Side-chain preferences of a minibinder against pyridoxamine 5'-phosphate oxidase

The surface that this binder covers on pyridoxamine 5'-phosphate oxidase from Streptomycetaceae consists mainly of β-strands, rich in small and nonpolar side chains and bordered by loops. The 63-residue minibinder lays two helices across it.

Target sequence: MTASFHQTASPTEQLGRQEALALLGSVPIGRLVFSHQALPAVRPVNHVLLDDFVVIRAHHGAALLGPARDGAVVAYEADAFDVERRTGWSVVVTGAARIVTDPRLRRRYRDAVEPWVGGGMTHVVSIGLDMVTGFRIHPRPGG

Starting binder sequence: MTLAEVKRQMKAARKAIRELKQLLANPGISGEDRYYVTWAKNTFQMYLAMLKEKKAELEAALS

This is the structural model for those sequences.
């Protein structure tokens, strides 16, 4: 009686790139993770997916802006979970963060992102979709 | 990504990973902070591995 190999069906599915990006684009808020002054920084921000980038707005003086001027590597995570059904998904995009400097592009991207902080949002940062990973927790069978 | 971009991102990823490893070596780090630092380190290590494969592909295409 060797049940251990037959009973461990994982409810978790690894997401393909296209599905992961569609899910990321379906929510307006995620969390930016980067290394700053040898400390982890986790920041909730609004985002959109545009032109093969995750696009966010950052307040002047935000800790992200130093790394983004240098093209630093960041991770951007978004998720949605239904606690009652114990289902959901999580997506991580890992890539280069850069401040958008072209005035026409900056204006277009700024206008596409919902304001996180009222007035005075002055910088637009793009995050490359260099690596996209994610998982889904499936609904319970028998529904 | 060009070969030059891949090399730049590999350097940046290695730096970030080194910094995160130094944080994990600090005995004063909280359990919650340890979780996020470990998560970030693992994520950037996966990214570095992908970049290494991309570099090899681009270099092979040049020979």
């Amino acid at each position: 009686m060797t049940a251990s190999f037959h009973q461990t069906a994982s409810p978790t599915e690894q997401l393909g790139r296209q599905e992961a990006l569609a899910l990321l684009g379906s929510v307006p808020i995620g969390r930016l993770v980067f290394s700053h002054q040898a400390l982890p920084a986790v920041r909730p921000v609004n985002h959109v997916l545009l032109d093969d980038f995750v696009v966010i707005r950052a307040h002047h003086g935000a800790a992200l802006l130093g790394p983004a001027r240098d093209g630093a590597v960041v991770a951007y995570e978004a998720d949605a979970f239904d606690v009652e059904r114990r289902t959901g998904w999580s997506v991580v995009v890992t890539g280069a963060a850069r401040i958008v400097t072209d005035p026409r592009l900056r204006r277009r991207y700024r206008d596409a992102v919902e304001p996180w902080v009222g007035g005075g949002m002055t910088h637009v940062v793009s995050i490359g979709l260099d690596m996209v990973t994610g998982f889904r927790i499936h609904p319970r069978p028998g529904g | 990504m060009t070969l030059a971009e891949v090399k730049r991102q590999m350097k940046a990823a290695r730096k970030a990973i080194r910094e995160l490893k130094q944080l994990l070596a600090n005995p004063g780090i909280s359990g919650e902070d340890r979780y996020y630092v470990t998560w970030a380190k693992n994520t950037f290590q996966m990214y570095l591995a992908m970049l290494k494969e991309k570099k090899a592909e681009l270099e092979a295409a040049l020979s």

All structures and binding effects described here are predicted by computation, not measured. Each design is compared with the parent, meaning the best design so far, which is initially the starting sequence.

(1) The F to W substitution at position 44 is predicted to reduce affinity for the target sharply. In the parent, F44 on helix 2 rests against target residues V73, V74, A75 and T94. With tryptophan, no reliable bound arrangement emerges, which suggests that the larger ring does not fit this patch.

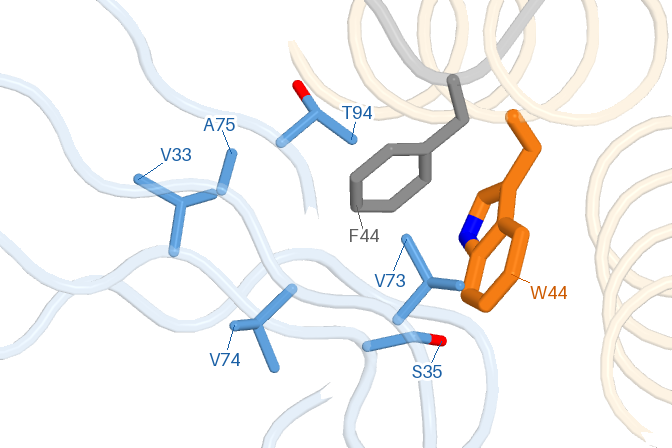
F to W at position 44 near target V73, V74, A75 and T94, with the old side chain gray, the new one orange and target residues blue. Each close-up shows one of several predicted models, with close polar atoms joined by dashes; the text goes by what most predictions agree on, which may be fewer bonds.

(2) W to V at position 39 appears highly detrimental to predicted binding. The parent's tryptophan, on helix 2, spans V33, A75 and V92 of the target, whereas the valine design cannot be placed with confidence. A short, branched side chain probably cannot cover these small nonpolar residues.

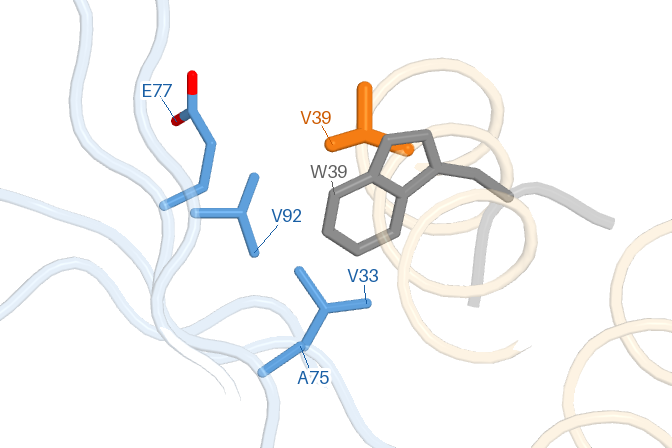
W to V at position 39, with target V33, A75, E77 and V92.

(3) Introduced into this binder, Y to R at position 47 is a major setback for modelled binding. Y47 on helix 2 lies against target V73, T94, G95, D130 and M131 and forms a hydrogen bond with D130. Arginine could in principle pair with that aspartate, but the complex becomes uncertain, perhaps because a flexible, charged chain cannot reproduce tyrosine's fit.

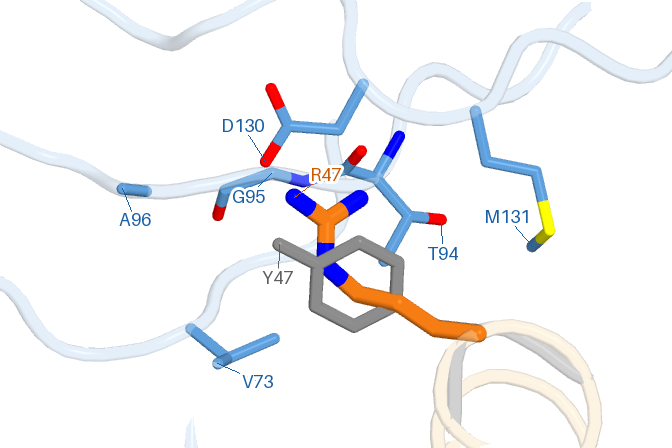
Y to R at position 47, overlaid on the parent's pose, with target T94, D130 and M131.

(4) Changing Q to Y at position 9 compromises predicted affinity. The glutamine, on helix 1, contacts target A96, and the tyrosine design has no dependable placement. A rigid ring may be harder to accommodate here than a slender amide side chain.

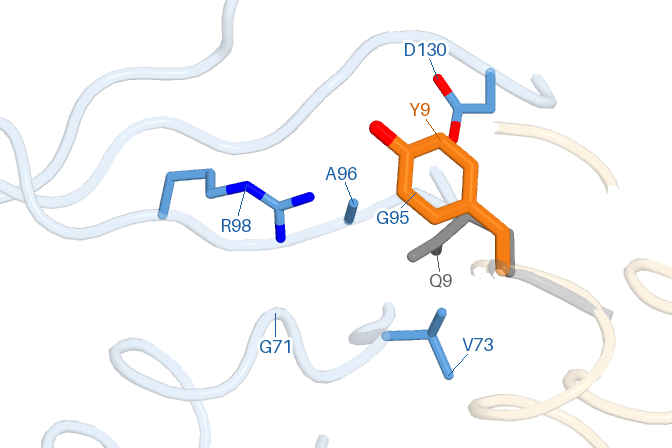
Q to Y at position 9, with target G95, A96 and R98.

(5) The Y to F substitution at position 47 greatly reduces computed affinity. Phenylalanine keeps the ring but lacks the hydroxyl needed for the hydrogen bond to target D130, and the binding mode is left unresolved. Aromatic packing alone therefore seems insufficient.

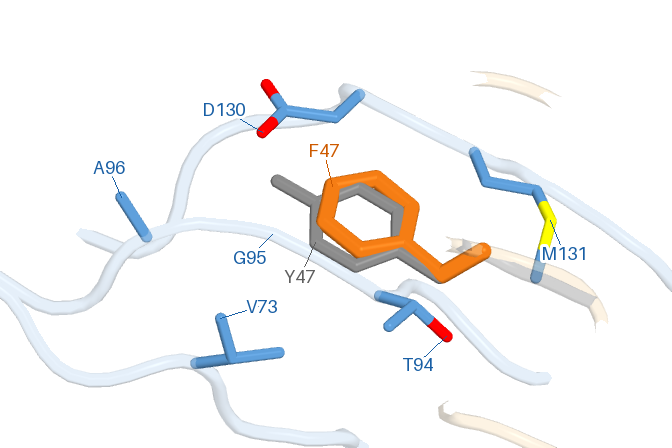
Y to F at position 47, overlaid on the parent's pose, with target V73, G95 and D130.

(6) M to L at position 50 appears strongly detrimental to binding in the model. M50 on helix 2 leans on target D130 and M131, while leucine yields no trustworthy complex. Since both are nonpolar, methionine's reach and flexibility may be what matters.

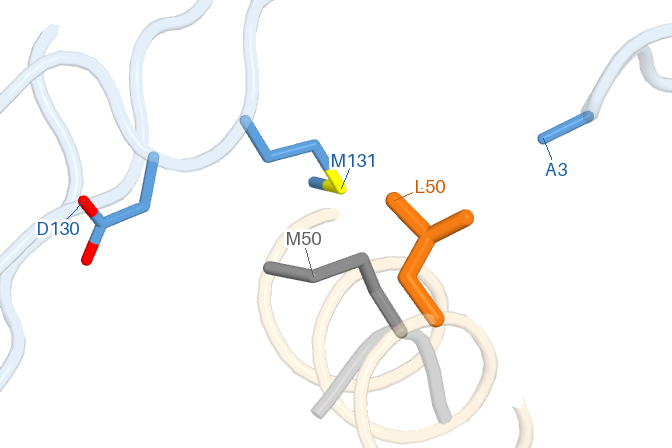
M to L at position 50, with target A3, D130 and M131.

(7) In this binder, Y to N at position 47 is a large predicted setback for binding. The tyrosine's packing and its bond to target D130 give way to an ill-defined interface. Asparagine can donate a hydrogen bond, but is probably too short to reach the aspartate or cover the neighbouring strands.

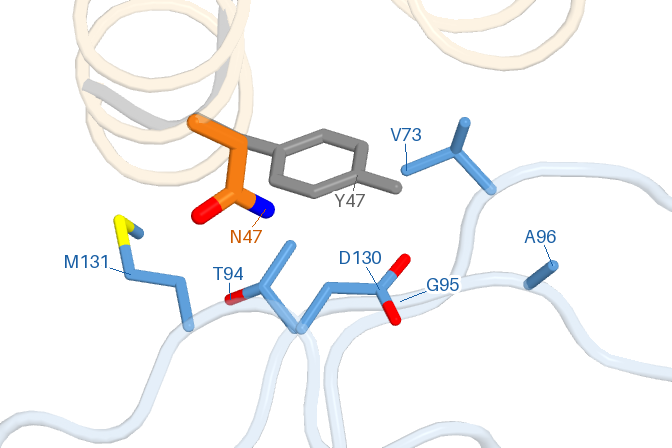
Y to N at position 47, overlaid on the parent's pose, with target V73, T94 and D130.

(8) Changing E to Q at position 19 is expected to compromise affinity severely. E19 on helix 1 hydrogen-bonds to target S35, and the glutamine design finds no convincing position on the target. The two side chains are similar in size, so the charged carboxylate may be the better acceptor for the serine hydroxyl.

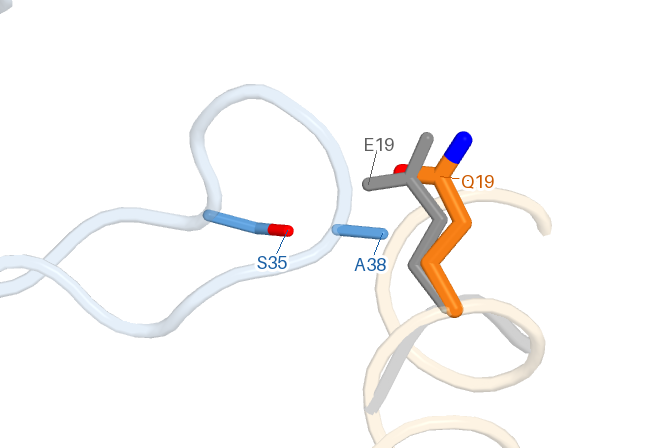
E to Q at position 19, overlaid on the parent's pose, with target S35 and A38.

(9) The V to A substitution at position 37 enhances predicted affinity. Alanine keeps this helix 2 position in contact with target P40, and the binder's Y36 now meets that proline too. The smaller residue plausibly lets the helix settle closer, and alanine also favors helical structure. This design becomes the parent.

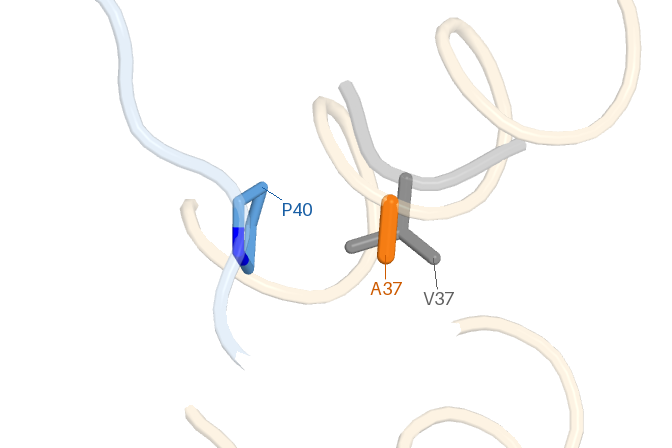
V to A at position 37, with target P40.

(10) A to N at position 12 appears beneficial to modelled binding. The alanine on helix 1 only grazes target V73, whereas asparagine hydrogen-bonds to the backbone of target D70 and G71. Its amide seems to turn a little-used position into a polar anchor. The substitution is carried forward alongside A37.

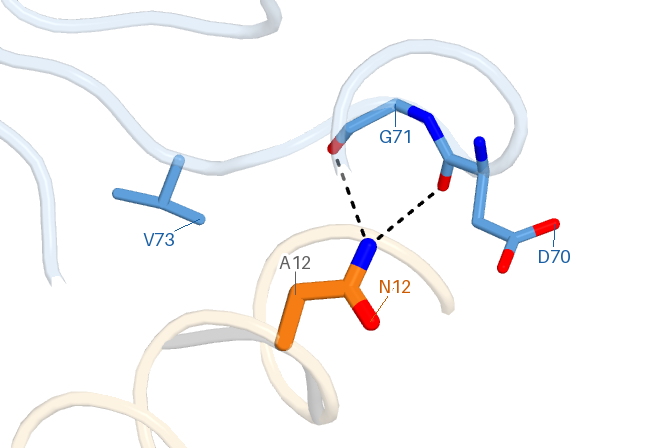
A to N at position 12, with target D70, G71 and V73.

(11) Introduced into the new parent, L to H at position 20 is a severe setback for predicted binding. L20 on helix 1 sits against target S35, but with histidine the binder's placement is doubtful. The polar, planar ring may suit this space less well than an aliphatic side chain.

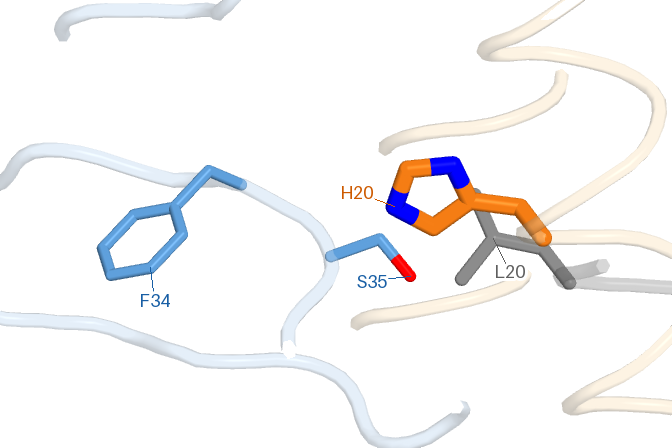
L to H at position 20, with target F34 and S35.

(12) Changing Y to L at position 47 heavily compromises computed affinity. Leucine offers neither the ring that covers target T94 and G95 nor the hydroxyl that bonds to D130, and no well-defined complex results. Taken with arginine, phenylalanine and asparagine, this implies that the site needs both features together.

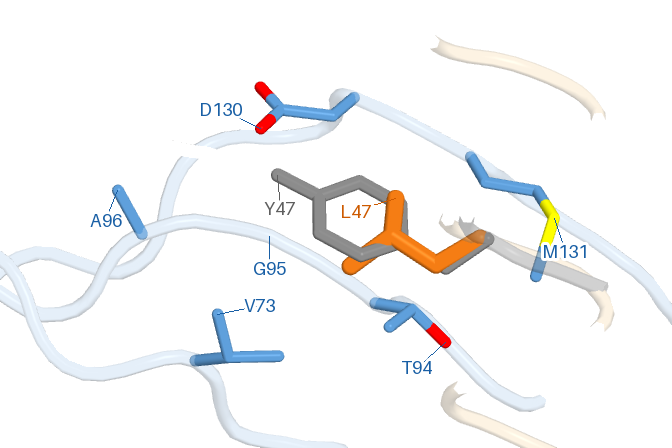
Y to L at position 47, overlaid on the parent's pose, with target T94, G95 and D130.

(13) The L to A substitution at position 23 is predicted to enhance affinity greatly. L23 on helix 1 presses on target L39 and P40, while alanine only brushes A38 and L39. The binder's L20, one turn away, gains a contact with P40, so the bulkier residue may have been holding the helix off the surface. This design is the next parent.

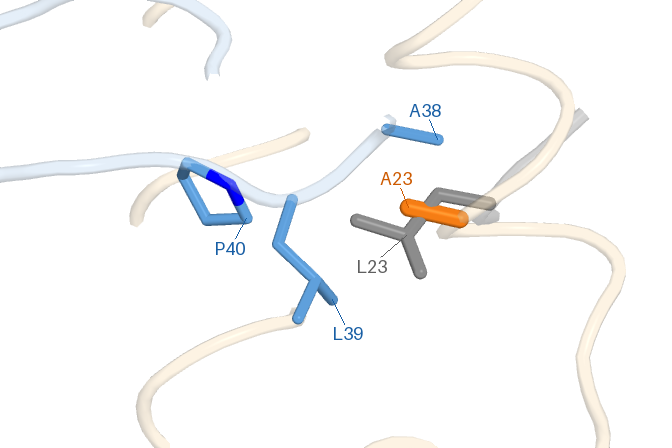
L to A at position 23, with target A38, L39 and P40.

(14) T to W at position 43 appears very detrimental to computed binding. T43 meets target T94 from a position on helix 2 between the binder's W39 and Y47. The tryptophan design cannot be positioned reliably, probably because there is no room for another large ring.

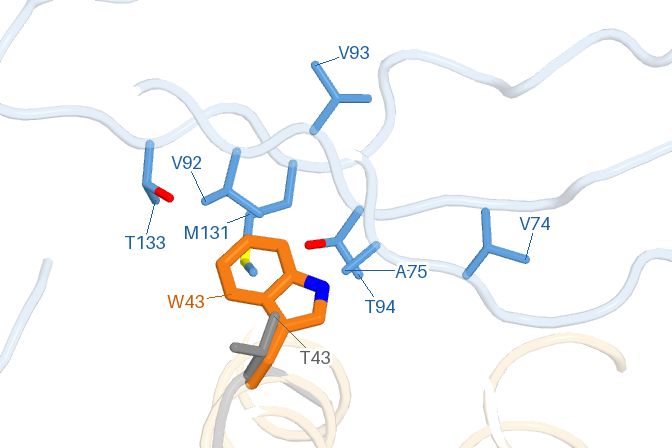
T to W at position 43, overlaid on the parent's pose, with target V92, T94 and M131.

(15) In this binder, L to P at position 20 is a large setback for predicted binding. Leucine contacts target S35 and P40, whereas proline scarcely reaches S35. The binder's E19 loses its hydrogen bond to S35, instead resting against it and bonding to the target's A38 backbone. Binder A16 gains a contact with target V73, but binder M1 and Q9 lose theirs with target D130 and A96, respectively. Such scattered changes suggest that proline distorts helix 1.

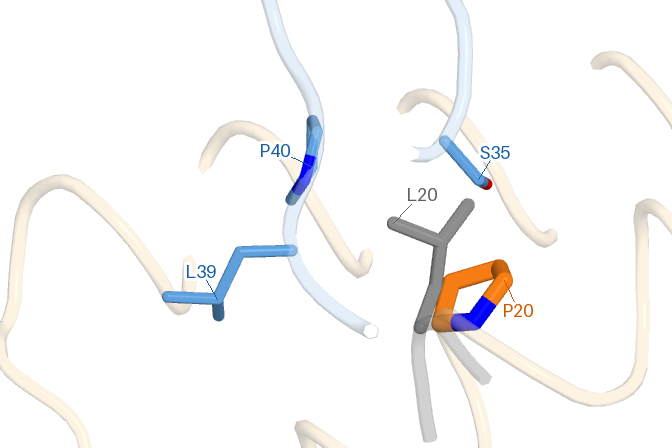
L to P at position 20, with target S35, L39 and P40.

(16) Changing A to S at position 16 leaves predicted affinity about the same. The alanine on helix 1 makes only glancing contact with target S35, and serine is similarly marginal against S35 and V73. The added hydroxyl apparently finds no partner, and the parent is retained.

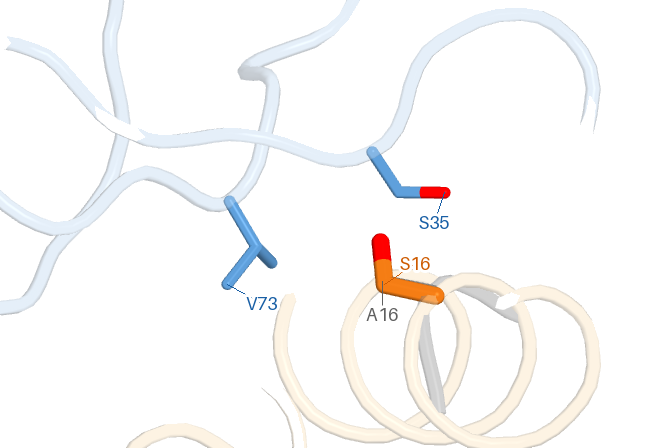
A to S at position 16, with target S35 and V73.

The best design overall combines V to A at position 37, A to N at position 12 and L to A at position 23. It is predicted to bind far better than the starting sequence, and its interface is modelled with confidence.

Final binder sequence: MTLAEVKRQMKNARKAIRELKQALANPGISGEDRYYATWAKNTFQMYLAMLKEKKAELEAALS

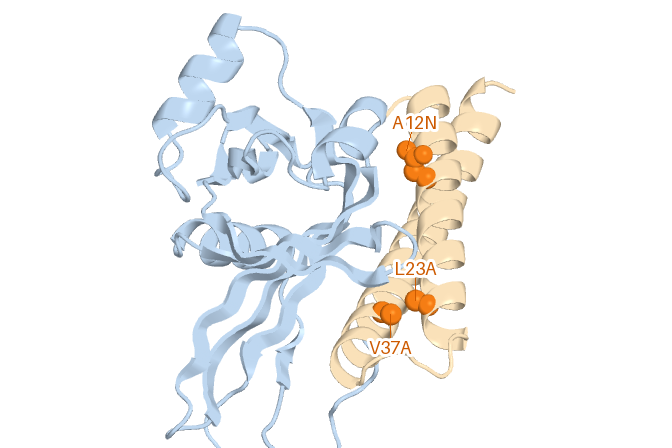
The whole final complex, with the target pale blue, the binder pale orange and the side chains that differ from the start as orange spheres.

Against this target, the predictions favor a binder whose helix 2 carries closely fitted aromatic residues: W39 over target V33, A75 and V92, F44 over target V73 to A75 and T94, and Y47 with its ring on the strands and its hydroxyl at target D130. Beside them, they favor a compact threonine at position 43 and a flexible methionine at position 50. On helix 1, the preferred residues are an asparagine at position 12 for the backbone of target D70 and G71, a glutamate at position 19 for target S35, and a leucine at position 20 for target S35 and P40.

Around that proline, alanines at binder positions 23 and 37 are favored, apparently because they let neighbouring side chains close in, while position 16 accepts either alanine or serine. The predictions argue against larger rings at positions 9, 43 and 44, a small side chain at 39, a neutral amide at 19, histidine or proline at 20, leucine at 50, and any of the tested replacements for tyrosine at 47.